# Fitting a nanobody against an exposed β-strand

An exposed β-strand poses a mixed chemical problem. Its backbone needs precisely aligned hydrogen-bond partners, while its side chains place greasy and polar groups close together. A binder has to cover the greasy ones and compensate the polar ones for any water it displaces. Here the binder is a nanobody, and the target is a Por secretion system C-terminal sorting domain-containing protein from Chitinophagaceae.

Target sequence, possibly a single domain of the protein: MYIQSLQPNLVDTSSYLTVQADRTGRLILKVLDVEGRMAKTVVTNISEGVQQLVVNMSDLVSGRYIMNAFSGDVFIKSIKFEKQ

Starting nanobody: EVQLVESGGGLVQPGGSLRLSCAASGRTSSIIVMAWYRQAPGKGRELVAGILRRGGTVYADSVKGRFTISRDNAKNTLYLQMNSLRPEDTAVYYCAAIPLNDGIVPLNNVKQIDYWGQGTLVTVSS

The two are predicted to dock like this:
């Protein structure tokens, strides 16, 4: 499972996450604030292929965040974004 | 609580252009994404293009550079400009809307899409 992009990364309400999966798998996104506190976690199943997902960020207060993405238990990538 | 009505489908020759419209009504203020999907005969419904409330767009690779999604928020209307049409673009085109929620929506998983229009047929043929 491969994370291609999060766009926009200056987020008003939501953003697109683009994922490429070799097979069906569980995607886990752990969103941390700048102090390393867990701000939110979202989980979904991803089908094989290139998948476009809408990630709702409306529940986040304004600030900078790190989104840590996992395929099941396996860490994939960290993505920085800013919530407006 | 959201109603979607597509229009603008029809028969067009290869290389031609067509503009689809989708009028949204009801509680449209809660919609965070509007999108176009299509379903060719014997195939599953697939994402064509999506647009966020503030204008961010995504496209399927097969239509990138040929199709343009746009949105008129004053009219609550979604558009799809389709240029350089090919026979493989033949499908029923559906408008979709995704409301605000606390999670994540895989747009390619049509089972998770909340609101659909009735569809408009596009036929690309000589």
């Amino acid at each position: 499972m491969y994370i291609q992009s999060l766009q926009p990364n200056l987020v008003d309400t939501s953003s697109y996450l683009t994922v490429q999966a070799d097979r069906t798998g569980r995607l886990i996104l752990k969103v941390l604030d700048v102090e390393g506190r867990m701000a939110k976690t979202v989980v979904t199943n991803i089908s094989e292929g290139v998948q476009q997902l809408v990630v709702n960020m409306s529940d986040l207060v304004s600030g900078r965040y790190i989104m840590n993405a996992f395929s099941g238990d396996v860490f994939i990538k960290s993505i920085k974004f800013e919530k407006q | 609580e959201v109603q979607l009505v597509e229009s603008g489908g029809g028969l067009v020759q290869p290389g031609g252009s067509l503009r689809l419209s989708c009028a949204a009504s009801g509680r449209t203020s809660s919609i965070i994404v509007m999108a176009w999907y299509r379903q060719a005969p014997g195939k599953g419904r697939e994402l064509v293009a999506g647009i966020l409330r503030r204008g961010g767009t995504v496209y399927a690779d097969s239509v990138k550079g040929r199709f343009t999604i746009s949105r008129d928020n004053a009219k609550n209307t979604l558009y799809l400009q389709m240029n350089s049409l090919r026979p493989e673009d033949t499908a029923v085109y559906y408008c979709a809307a995704i409301p605000l929620n606390d999670g994540i929506v895989p747009l390619n998983n049509v089972k998770q899409i909340d609101y659909w229009g009735q569809g408009t047929l596009v036929t690309v043929s000589s």

Residues are numbered sequentially along each chain, without an antibody numbering scheme, and every substitution is in the binder. All structures and binding effects here come from computation rather than measurement.

## CDR3 along the target strand

Is p.Asn101Leu expected to enhance or reduce affinity? It is expected to do neither. Binder Asn101, in the CDR3 loop, hydrogen-bonds to target Asn56 through its backbone, and leucine does the same. Trading an amide side chain for a hydrocarbon probably matters little because the bond uses neither. The starting design stays.

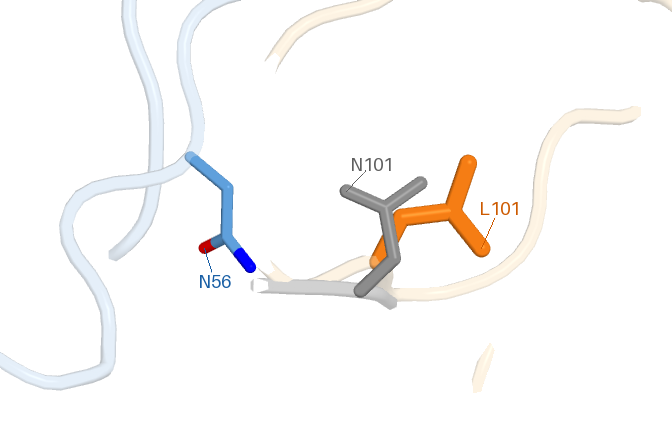
Close-up of p.Asn101Leu beside target Asn56, with the old side chain gray, the new one orange and the target blue. Each close-up shows one of several predicted models, with close polar atoms joined by dashes; the text counts only contacts that most of the models share.

Would you expect p.Asn101His to loosen the binder's hold on the target? No, the predicted hold is about the same. Histidine brings a polar ring to this position, but the contact is still the backbone bond to target Asn56. Asparagine is retained.

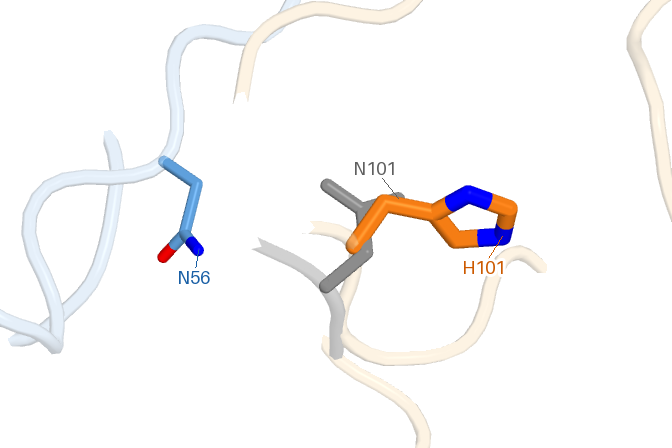
The p.Asn101His substitution beside target Asn56.

Would you expect p.Ile104Leu to destabilise the complex? Yes, the complex is likely destabilised. Binder Ile104 rests on a largely hydrophobic patch formed by target Val42, Thr44, Leu53 and Val55. Leucine touches all of these and reaches target Leu29, while binder Leu52 gains a contact with target Ser15.

The contacts alone therefore do not explain the loss. Isoleucine branches closer to the backbone, which may suit both the patch and an extended chain better. It stays in place.

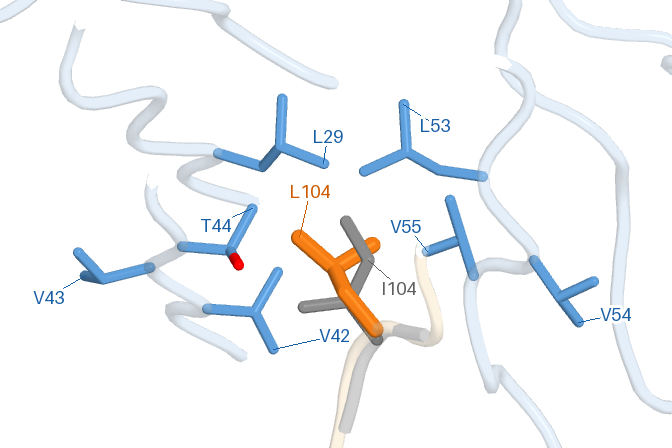
The p.Ile104Leu substitution among target Leu29, Val42, Thr44, Leu53 and Val55.

Might the p.Asn101Ser variant bind the target more poorly? No, predicted binding is similar. Small, polar serine preserves the backbone bond to target Asn56, suggesting that side-chain size matters little here. The starting sequence remains the best design so far.

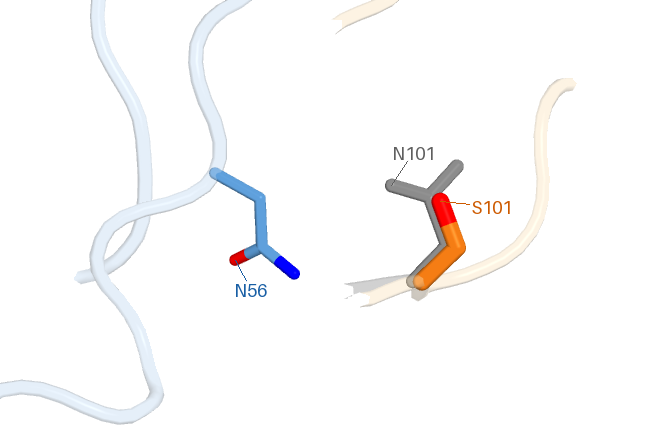
The p.Asn101Ser substitution beside target Asn56.

Relative to the best design so far, would p.Asn108Phe raise or lower binding? It is predicted to lower it. Binder Asn108 lies against target Gln51 and hydrogen-bonds to the backbone of target Gln52. Phenylalanine touches target Gln51 and Ser47, but its ring cannot supply that bond. The added surface apparently fails to compensate for depriving a backbone group of its partner, and the variant is dropped.

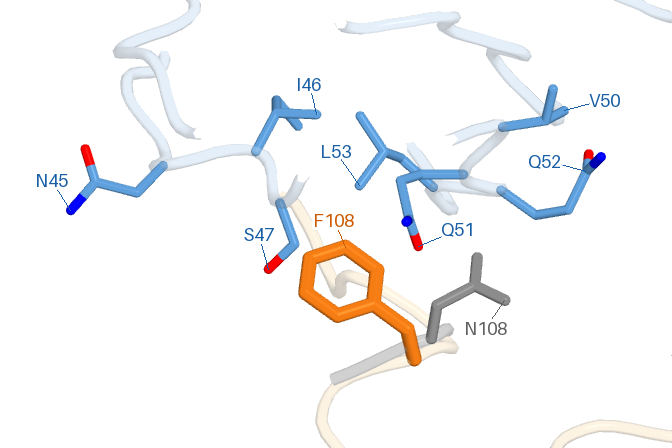
The p.Asn108Phe substitution near target Ser47, Gln51 and Gln52.

Is p.Gly103Asp expected to enhance or reduce affinity? It is expected to enhance it. Binder Gly103 pairs backbone to backbone with target Asn56. Aspartate keeps that bond, settles against target Lys40 and Val42, and forms a salt bridge with the lysine.

Its carboxylate also comes close to target Asp59, another negative charge, but the new attraction and packing seem to outweigh any repulsion. Asp103 is carried forward.

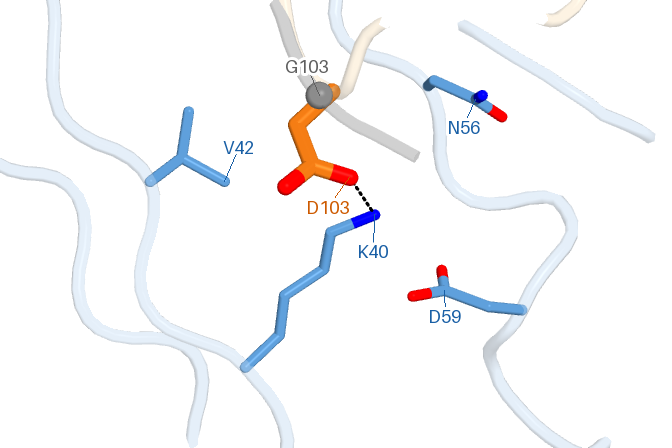
The p.Gly103Asp substitution with target Lys40, Val42, Asn56 and Asp59.

## CDR2 around target Tyr16

Would you expect p.Val58Thr to loosen the binder's hold? No, the modelled hold is essentially unchanged. Binder Val58, in CDR2, touches target Tyr16 and Gln52. Threonine has almost the same shape, stays against the tyrosine and hydrogen-bonds to the glutamine. That bond may only repay the cost of taking a hydroxyl out of water. Valine stays.

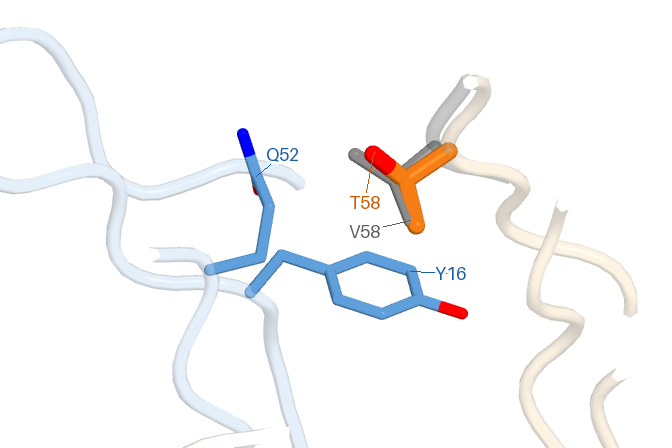
The p.Val58Thr substitution beside target Tyr16 and Gln52.

Would you expect p.Gly56Thr to destabilise the complex? No, the complex is likely stabilised. Binder Gly56 only grazes target Tyr16, whereas threonine makes contact with target Gln7, Pro8 and Tyr16. A short side chain plausibly fills space that glycine leaves empty beside the proline and tyrosine rings. Thr56 joins Asp103 in the best design so far.

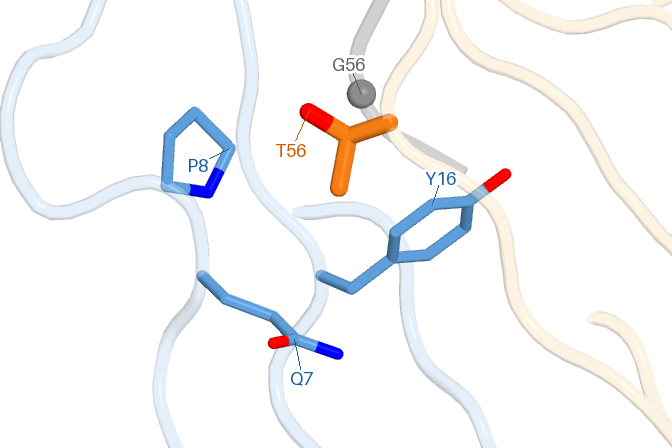
The p.Gly56Thr substitution with target Gln7, Pro8 and Tyr16.

## Back along CDR3

Might the p.Pro106Asn variant bind more poorly? No, it is predicted to bind better. Binder Pro106 leans on target Leu53. Asparagine maintains that contact and adds a hydrogen bond to target Gln51, which proline's ring cannot offer. Gaining a polar partner while still covering the leucine is a plausible reason for the improvement. Asn106 is kept alongside Thr56 and Asp103.

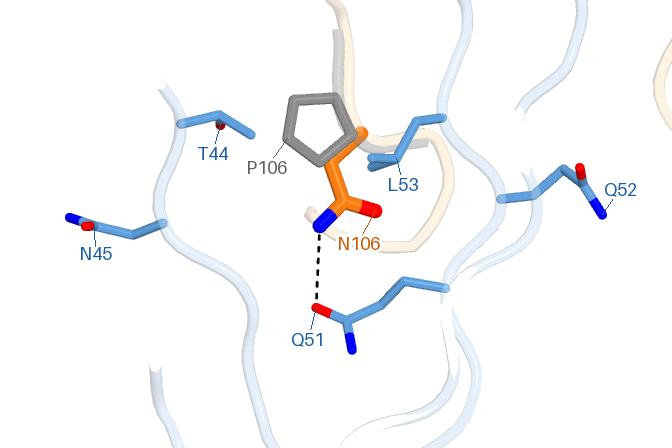
The p.Pro106Asn substitution near target Gln51 and Leu53.

Compared with the best design so far, would p.Leu107Gln raise or lower binding? The prediction is that it lowers it sharply. Binder Leu107 nestles against target Gln52 and Val54 and pairs with the backbone of Gln52. Glutamine keeps the backbone bond and touches target Tyr16 and Gln52, but loses the valine.

The whole nanobody also shifts. Binder Val33 leaves target Val54, and the backbones of binder Gly50 and Ile51 lose their hydrogen bonds to target Tyr16. New contacts, from binder Leu52 and Arg53 to target Asn56 and from binder Arg54 to target Asp59, do not make up the difference. Leucine appears to be a hydrophobic anchor that also helps position CDR2, and it is retained.

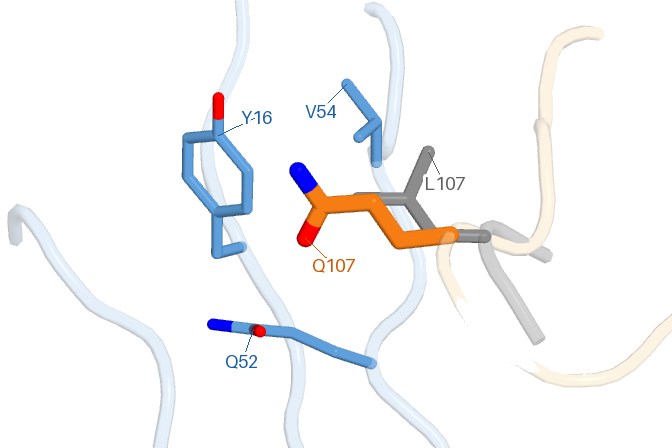
The p.Leu107Gln substitution with target Tyr16, Gln52 and Val54.

Is p.Asn101Thr expected to enhance or reduce affinity? Neither effect is expected. In the best design so far, binder Asn101 no longer has a consistent partner on the target, and threonine finds none either. Neighbouring binder Leu100 loses touch with target Thr13 at no evident cost. The substitution is not kept.

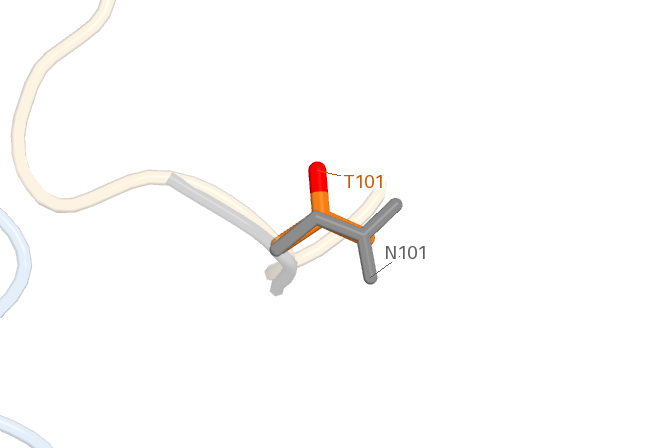
The p.Asn101Thr substitution, with no target residue near enough to draw.

## CDR2 and the margins of the site

Would you expect p.Val58Thr to loosen the hold now that the binder carries Thr56 and Asn106? No, the predicted hold again changes little. Threonine touches target Tyr16 and Gln52, as valine does, and adds a hydrogen bond to the glutamine, while binder Leu100 parts from target Thr13. In both backgrounds, an extra hydrogen bond brings no clear advantage, so valine remains.

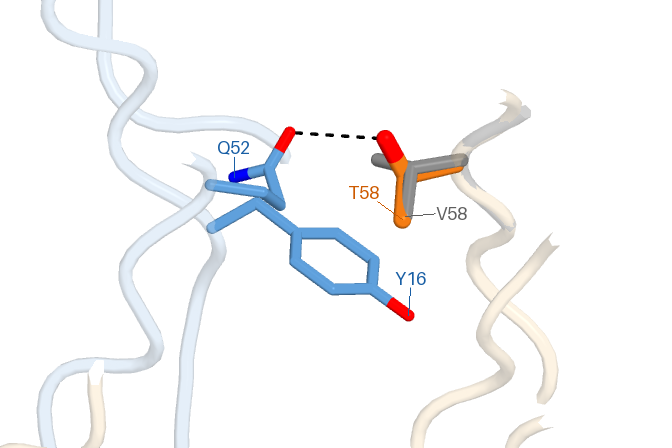
The p.Val58Thr substitution in the updated binder, beside target Tyr16 and Gln52.

Would you expect p.Lys111Asn to destabilise the complex? No, its stability likely stays the same. Neither lysine nor asparagine at this CDR3 position makes lasting contact with the target, which probably explains why the positive charge is dispensable. The design keeps its lysine.

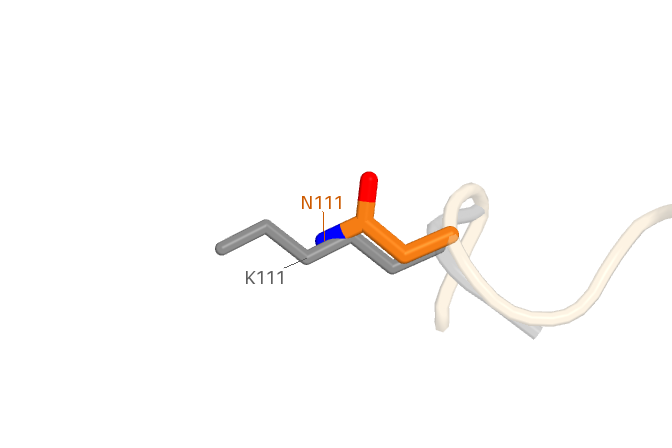
The p.Lys111Asn substitution, with no target residue close enough to show.

Might the p.Arg54Ser variant bind more poorly? No, similar binding is expected. Binder Arg54, in CDR2, lies against target Asp12 and forms a salt bridge with it. Serine has no persistent target contact, and binder Leu100 also loses target Thr13. The bridge may be worth little overall, since water competes for both charges and holding a long side chain still has a cost. With nothing gained, arginine stays.

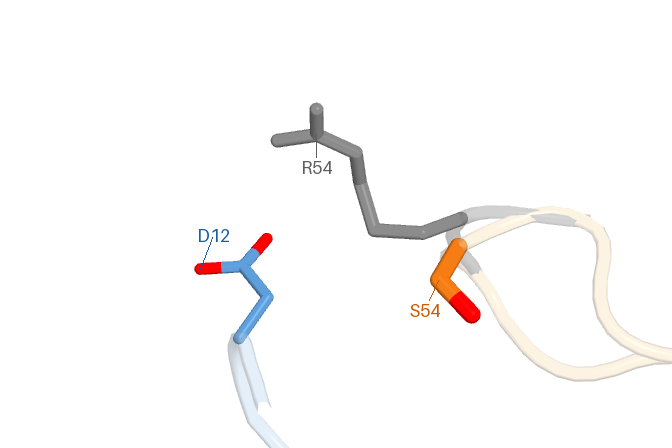
The p.Arg54Ser substitution near target Asp12.

Relative to the best design so far, would p.Arg54His raise or lower binding? Neither, as predicted binding is about level. Histidine exchanges the salt bridge with target Asp12 for a contact with target Pro8, and binder Leu100 again comes away from target Thr13. This supports the idea that the bridge is optional. The variant is not carried forward.

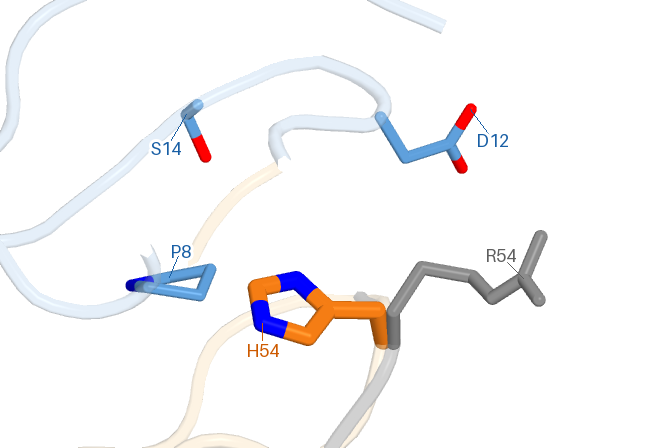
The p.Arg54His substitution with target Pro8, Asp12 and Ser14.

Is p.Val58Phe expected to enhance or reduce affinity? It is expected to reduce it. Phenylalanine keeps valine's contact with target Tyr16 but loses target Gln52. The tyrosine also loses its hydrogen bonds to the backbones of binder Gly50 and Ile51, along with its contact with binder Leu52. Since valine-sized threonine is tolerated, the likely trouble is a bulky ring disturbing its neighbours. Valine is kept.

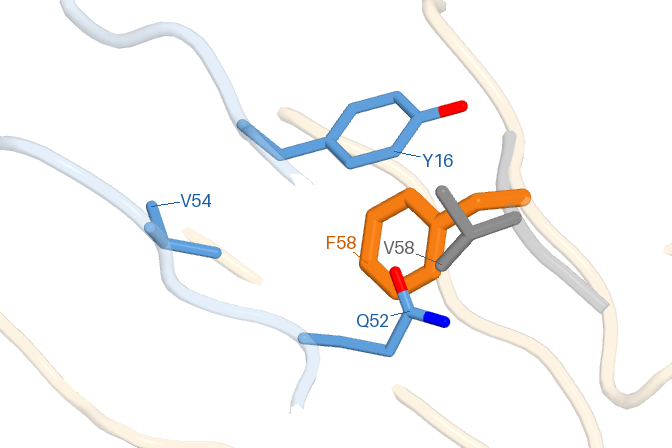
The p.Val58Phe substitution with target Tyr16, Gln52 and Val54.

## The whole interface

The best design overall is p.Gly56Thr + p.Gly103Asp + p.Pro106Asn. It is predicted to bind far better than the starting nanobody, and its interface is modelled with confidence.

Final sequence: EVQLVESGGGLVQPGGSLRLSCAASGRTSSIIVMAWYRQAPGKGRELVAGILRRGTTVYADSVKGRFTISRDNAKNTLYLQMNSLRPEDTAVYYCAAIPLNDDIVNLNNVKQIDYWGQGTLVTVSS

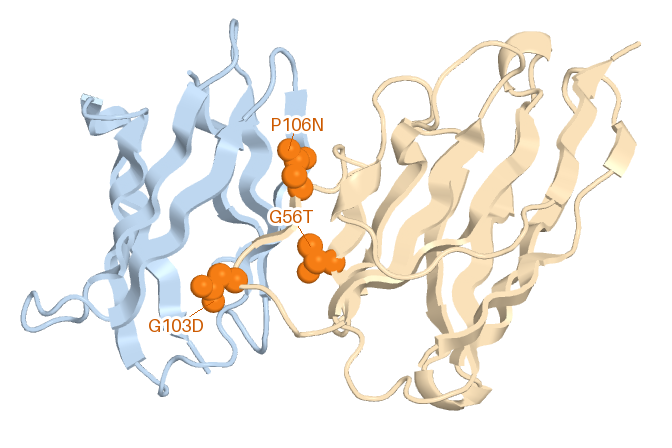
The final complex, with the target pale blue, the binder pale orange and the side chains that differ from the start as orange spheres.

The predictions favor a CDR3 that pairs its backbone with the target strand, joining binder positions 103, 105 and 107 to target Asn56, Val54 and Gln52. Along that stretch, they favor hydrophobic Ile104 on the patch around target Leu53, and Leu107 against target Val54. The preferred polar residues have specific partners: binder Asp103 meets target Lys40, Asn106 meets target Gln51, and Asn108 meets the backbone of target Gln52. In CDR2, compact side chains fit around target Tyr16, with threonine at binder position 56 and valine or threonine at 58.

Binder positions 54, 101 and 111 tolerate the substitutions tried. The changes to avoid, by these predictions, are leucine at 104, phenylalanine at 58 or 108 and, above all, polar glutamine in place of Leu107.